# Designing a minibinder against an archaeal nucleotidyl transferase domain

The target is a polymerase nucleotidyl transferase domain-containing protein from Archaeoglobaceae, possibly represented here by just one domain.

Target sequence: MRVEAERVVEELSRKLKEEFESRIDLVILFGSYARDEMNEESDMDVLVVGDVTLSEVIDVTYPLSLKYGIYISPIVMSREHFEMLRAEETGFIKNVLSEGVTVYARV

The binder is a 72-residue miniprotein.

Starting sequence: GRVVYLAEFIAKDEDGNEHDVKEIGRRDSSGRIIWNVYVLNANGEIVLIRRSDRPPPPIPKSAKIKRQVVLQ

The site centres on a target helix carrying I58, Y62, P63, L66 and K67. Beside it lie Y71, a strand bearing P74, and an acidic patch formed by E41, D43 and D45.

All structures and binding outcomes here are computer predictions, not measurements. Each variant is compared with the parent sequence, meaning the best design so far. Mutations always refer to the binder.

## 1. I49V

Bearing I49V, the binder is predicted to bind with about the same strength. I49, on its fourth strand, rests against target Y71, while the shorter valine makes no lasting contact. That packing appears dispensable, and the parent sequence stays.

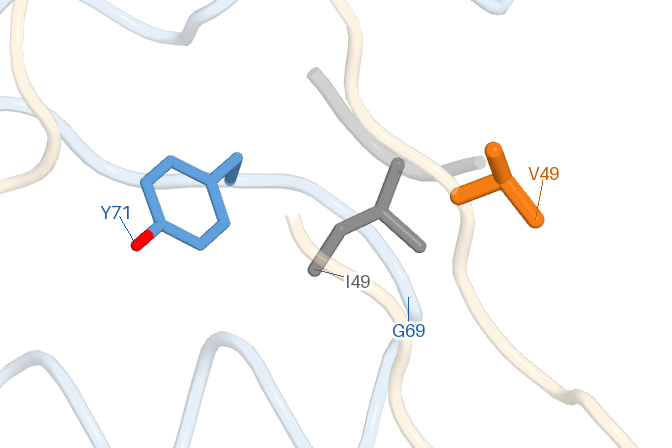
I49V near target G69 and Y71, with the old side chain gray, the new one orange and target residues blue, as in all close-ups. Dashes in these pictures mark polar contacts in a single prediction; the discussion ignores those that don't recur across predictions.

## 2. P60L

The predicted consequence of P60L is a loss of affinity. This loop proline lies against target I58 and Y62. Leucine keeps only Y62, and binder A11 loses its own contact with that tyrosine. The compact, rigid ring probably fits here better than a flexible side chain, so proline stays.

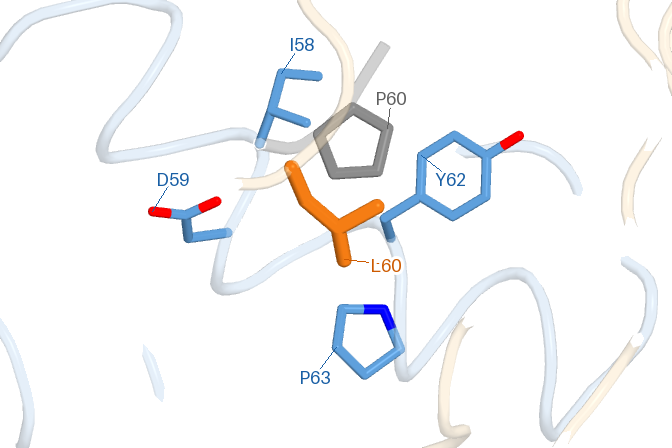
P60L beside target I58, D59, Y62 and P63.

## 3. P60E

Once P60E is introduced, the binder is expected to bind far more loosely, and no reliable complex emerges. Glutamate plausibly gives up proline's fit against target I58 and Y62 while also bringing a charge to their largely nonpolar surface. The mutation is dropped.

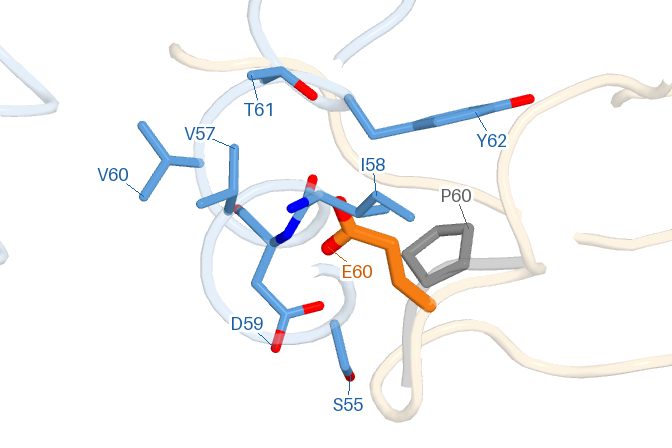
P60E overlaid on the parent's pose, near target I58, D59 and Y62.

## 4. A11L+D15E

With A11L+D15E, the binder is predicted to bind less strongly. On the first strand, L11 reaches beyond target Y62 to P63 and L66, but in the adjoining loop E15 loses the salt bridge that D15 makes to target K67.

Binder D13 also leaves target L66 and K67, while binder E14 loses its backbone hydrogen bond to target P63 and approaches the like-charged target E11. Either mutation could be unsettling this loop, and neither is kept.

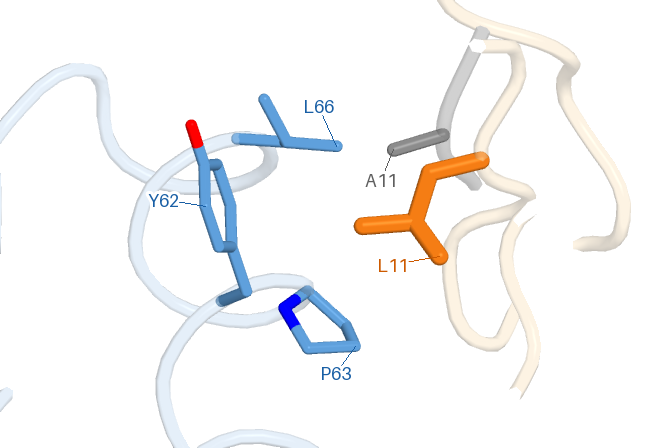
A11L with target Y62, P63 and L66.

## 5. V21K

V21K brings a large predicted loss of binding, leaving the binder without a dependable placement. V21, on the second strand, only grazes target Y62 and L66. Lysine would put a charge beside these hydrophobic side chains and near target K67, a likely reason for the result. The parent sequence stands.

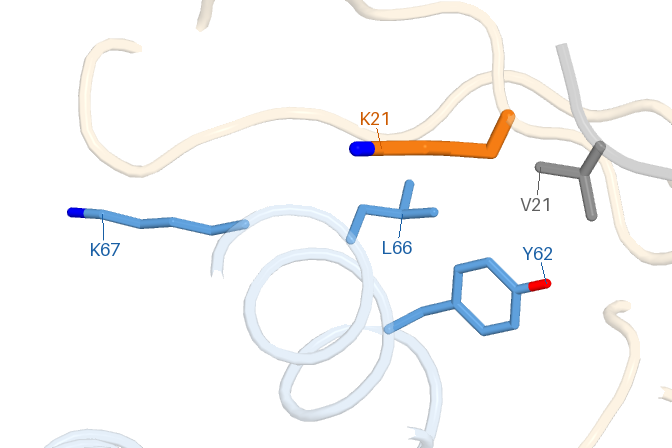
V21K superimposed on the parent's pose, with target Y62, L66 and K67.

## 6. R54E

Once R54E is in place, predicted binding is far looser and the arrangement of the complex becomes uncertain. From its loop, binder R54 forms salt bridges with target D43 and D45. Reversing the charge presumably turns attraction into repulsion, and arginine is retained.

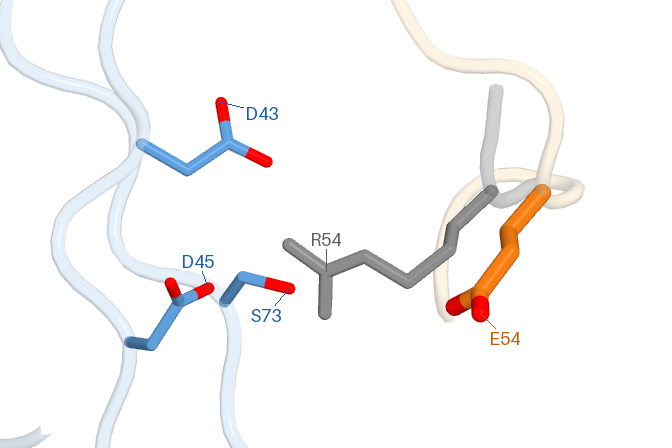
R54E with target D43, D45 and S73.

## 7. V37T+R54T

Bearing V37T+R54T, the binder is expected to bind much less strongly, with no trustworthy pose. V37, on the third strand, packs against target Y71, and threonine makes that spot more polar. T54 lacks the charge and reach to replace arginine at target D43 and D45. The contributions cannot be separated, and the pair is discarded.

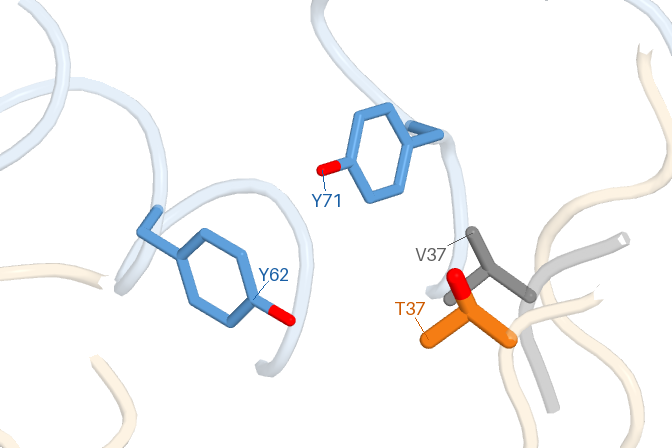
V37T near target Y62 and Y71.

## 8. K61Y

For K61Y, the computed effect on binding is a loss. This loop position hydrogen-bonds to target D59 through its backbone, and tyrosine preserves the bond. Binder E14 moves close to target E11, but the contacts offer no clear explanation. Lysine stays, its charge perhaps suiting the nearby aspartate.

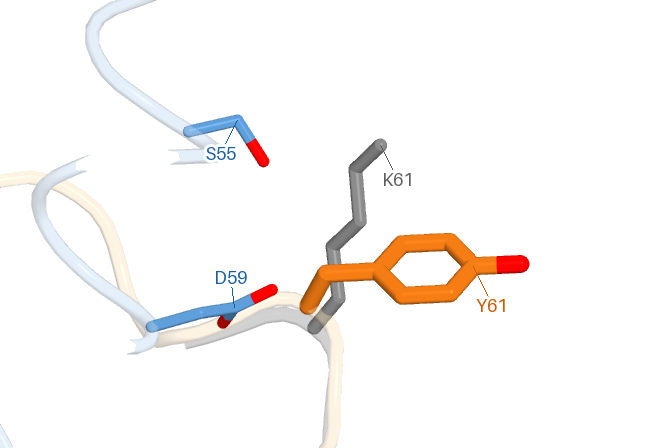
K61Y beside target S55 and D59.

## 9. V21I+E23P

Once V21I+E23P is introduced, the binder is predicted to bind far more loosely and finds no convincing pose. In the parent, these second-strand positions only brush the target, V21 at Y62 and L66, and E23 at Y62 and Y71. Proline lacks the backbone NH used in strand pairing and may distort the sheet, though it is not tested alone. Neither mutation is retained from this variant.

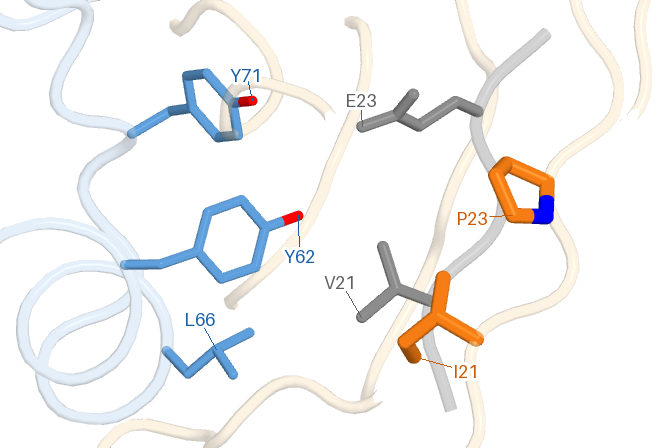
V21I+E23P laid onto the parent's pose, near target Y62, L66 and Y71.

## 10. E14D+V21I

Carrying E14D+V21I, the binder is predicted to bind more strongly. D14 preserves glutamate's salt bridge to target K15, its backbone hydrogen bond to P63 and its packing on P63, L64 and K67. It also packs on target K15, although it sits near the like-charged target E11.

The larger I21 now rests properly on target L66, and binder K61 picks up target S55. Closer packing may explain the gain, but credit belongs to the pair, which enters the parent sequence.

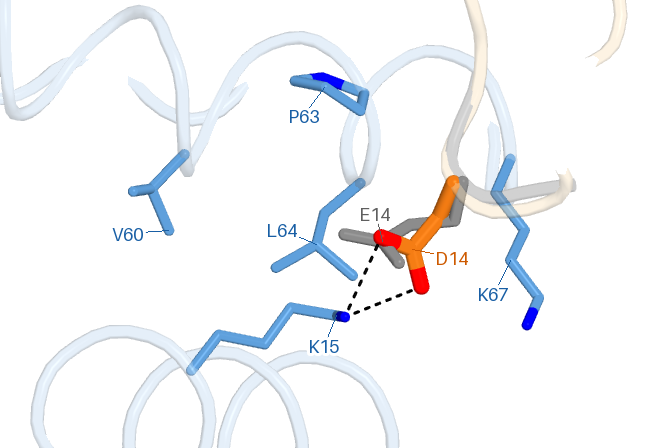
E14D among target K15, P63, L64 and K67.

## 11. E23W+P60Y

The modelled consequence of E23W+P60Y is a large loss of binding, with no reliable complex. E23 only skims target Y62, while P60 fits against target I58 and Y62. Bulky aromatic rings at these positions may crowd the helix, though either mutation could be responsible. Both are dropped.

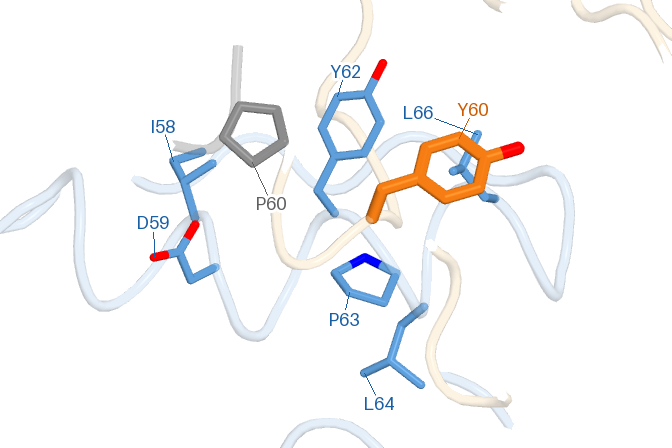
P60Y placed on the parent's pose, near target I58, D59 and Y62.

## 12. I49T

Once I49T is made, the binder is expected to bind more tightly. In this parent, I49 only just reaches target L66 and Y71. Threonine has no stable contact with the target, and binder K61 lets go of target S55. The contacts do not explain the gain, especially since the similarly sized valine was neutral in the earlier parent. T49 is carried forward.

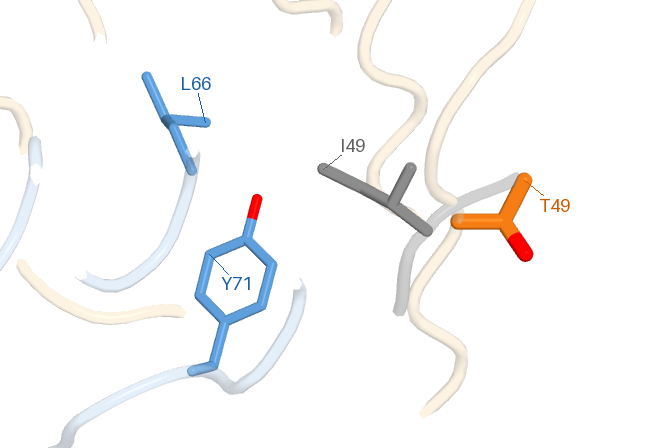
I49T near target L66 and Y71.

## 13. R54H

With R54H, the binder is predicted to bind less strongly. Histidine, shorter and mostly uncharged, makes no sustained contact where arginine forms salt bridges with target D43 and D45. Packing also shifts along the target helix: binder I21 trades L66 for Y62, and P57 replaces P58 against I58. Together with the glutamate and threonine variants, this suggests a need for a long, positive side chain. R54 stays.

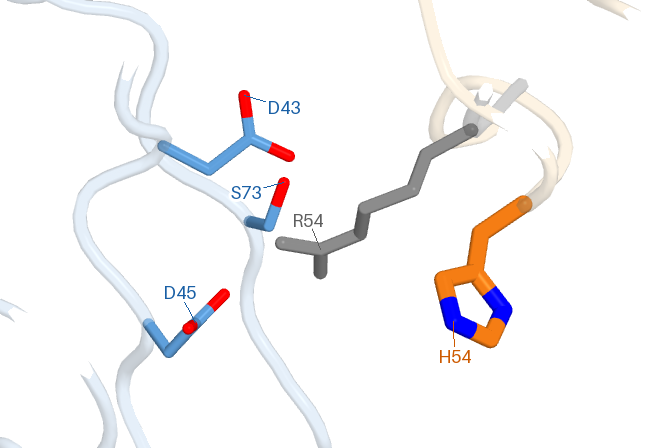
R54H with target D43, D45 and S73.

## 14. P57L

P57L yields a predicted gain in affinity. In the current parent, this loop proline touches only target Y71. Leucine packs against target I58, Y62, Y71 and P74, and its backbone hydrogen-bonds to Y71. It seems to fill a hydrophobic hollow, and unlike proline it has a backbone NH to offer.

Binder H19, I21 and V37 gain packing on target L66, Y62 and Y71, respectively. Binder A11 leaves target Y62, R54 loses packing on target D43 but keeps its salt bridges, and K61 loses its bond to target D59. L57 joins the parent sequence.

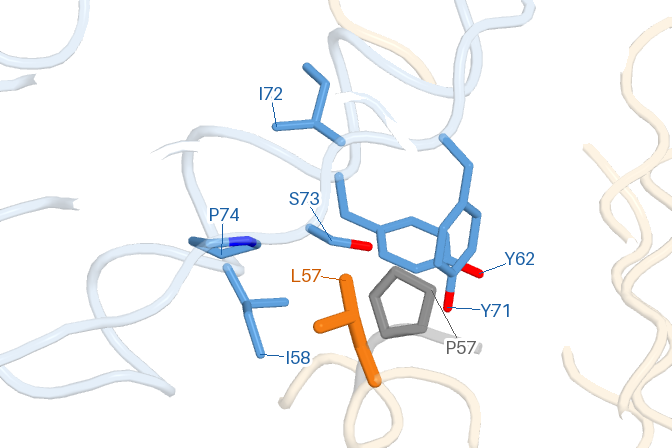
P57L among target I58, Y62, Y71 and P74.

## 15. R50P+S62K

Once R50P+S62K is present, predicted binding is far looser, and the binder cannot be placed with confidence. R50, on the fourth strand, packs on target Y71 and D43 and forms a salt bridge with the latter. Binder S62, in a loop, has no persistent contact. Proline is the likelier cause, since it removes the charge and may disrupt the strand, but this is not isolated. The pair is discarded.

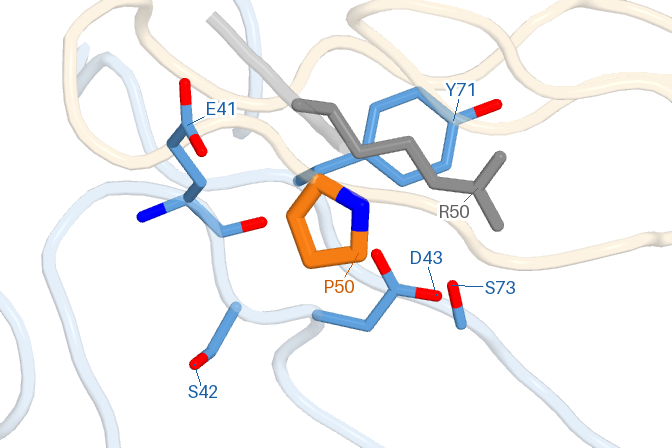
R50P overlaid on the parent's pose, near target E41, D43 and Y71.

## 16. D14A

Bearing D14A, the binder is expected to bind with essentially unchanged strength. Alanine gives up the salt bridge to target K15 and the packing on K15 and L64. It still touches target P63 and K67 and keeps the backbone hydrogen bond to P63. The charge therefore appears optional, though with no gain the parent keeps D14.

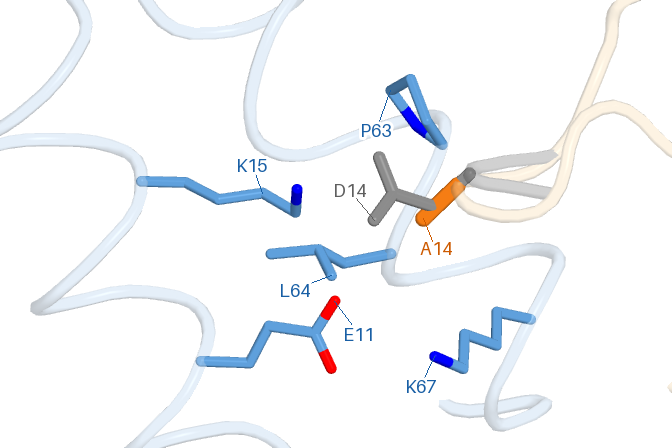
D14A with target E11, K15, P63 and K67.

## 17. D14E+L48F

The predicted consequence of D14E+L48F is no real difference in binding. E14 reproduces aspartate's contacts, and on the fourth strand F48 covers target G69, I70 and Y71 just as leucine does. Elsewhere, binder K61 and S62 gain backbone hydrogen bonds to target D59, while V37 and R51 lose packing on target Y71 and E41. These shifts may offset one another, and the parent is unchanged.

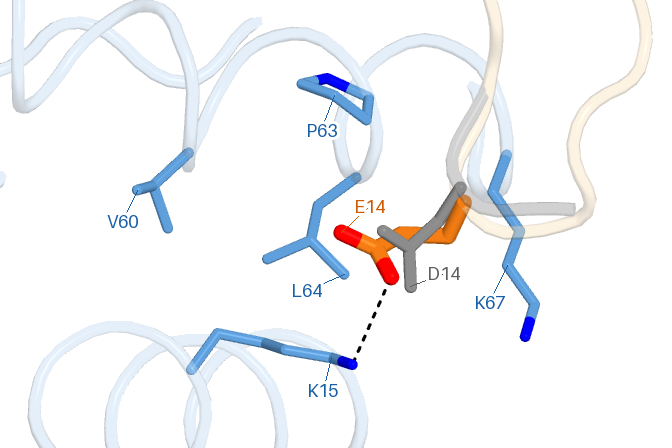
D14E beside target K15, P63, L64 and K67.

## 18. D14Q

Once D14Q is made, the binder is predicted to bind about as before. Neutral glutamine loses the salt bridge to target K15 and the contact with K67, but still packs on K15, P63 and L64. Every residue tried here keeps the backbone hydrogen bond to target P63, which may explain the tolerance. D14 remains.

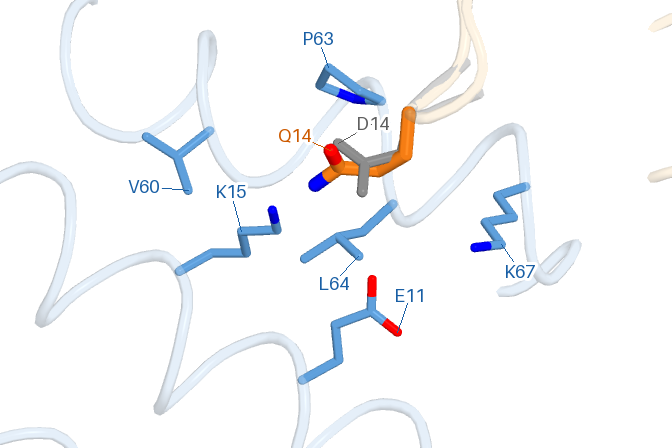
D14Q with target E11, K15, P63 and L64.

## 19. I21V

With I21V, the binder is expected to bind with much the same strength. Valine only grazes target Y62 and L66, where isoleucine packs against them, but binder A11 regains Y62. Isoleucine's extra methyl group thus seems unnecessary in this background, and the earlier gain from E14D+V21I cannot simply be assigned to it. The parent keeps I21.

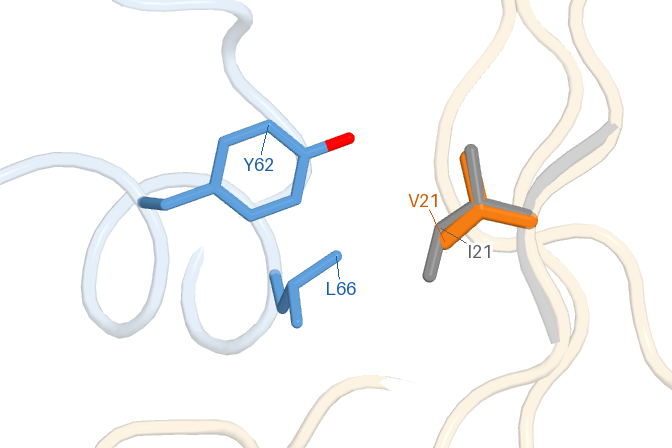
I21V next to target Y62 and L66.

## The resulting design

The best design, variant 14, combines E14D+V21I+I49T+P57L. It is predicted to bind far better than the starting design, and its interface is modelled with confidence.

Final sequence: GRVVYLAEFIAKDDDGNEHDIKEIGRRDSSGRIIWNVYVLNANGEIVLTRRSDRPPLPIPKSAKIKRQVVLQ

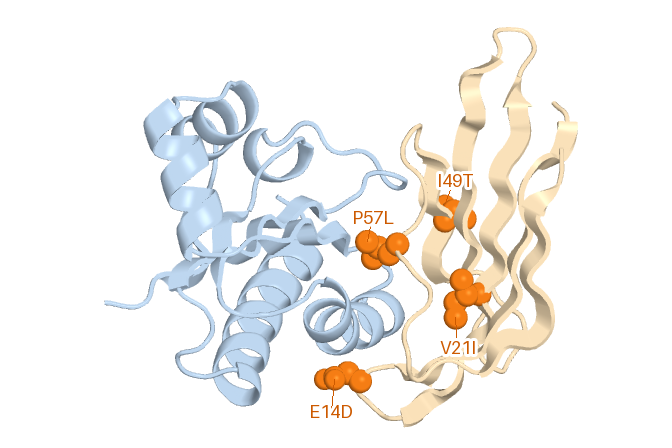
The whole final complex, with the target pale blue, the binder pale orange and side chains that differ from the start as orange spheres.

## What this target wants from a binder

The predictions favor nonpolar cover over target I58, Y62, L66, Y71 and P74. On the binder, this means leucine at 57, proline at 60 and valine or isoleucine at 21, supported by F9, V37, V39 and P58. At the target's acidic D43 and D45, they favor arginine at binder position 54. R50 at target D43 and D15 at target K67 also look worth keeping, although each is changed only alongside another mutation.

Binder position 14 appears to need its backbone hydrogen bond to target P63 more than any particular side chain. Threonine is favored at 49 and lysine over tyrosine at 61, for reasons the contacts leave unclear.

The predictions argue against lysine at 21, leucine or glutamate at 60, and loss of the positive charge at 54. Less certainly, since the evidence comes from paired mutations, they also disfavor prolines within the binder's strands and bulky aromatics at 23 and 60.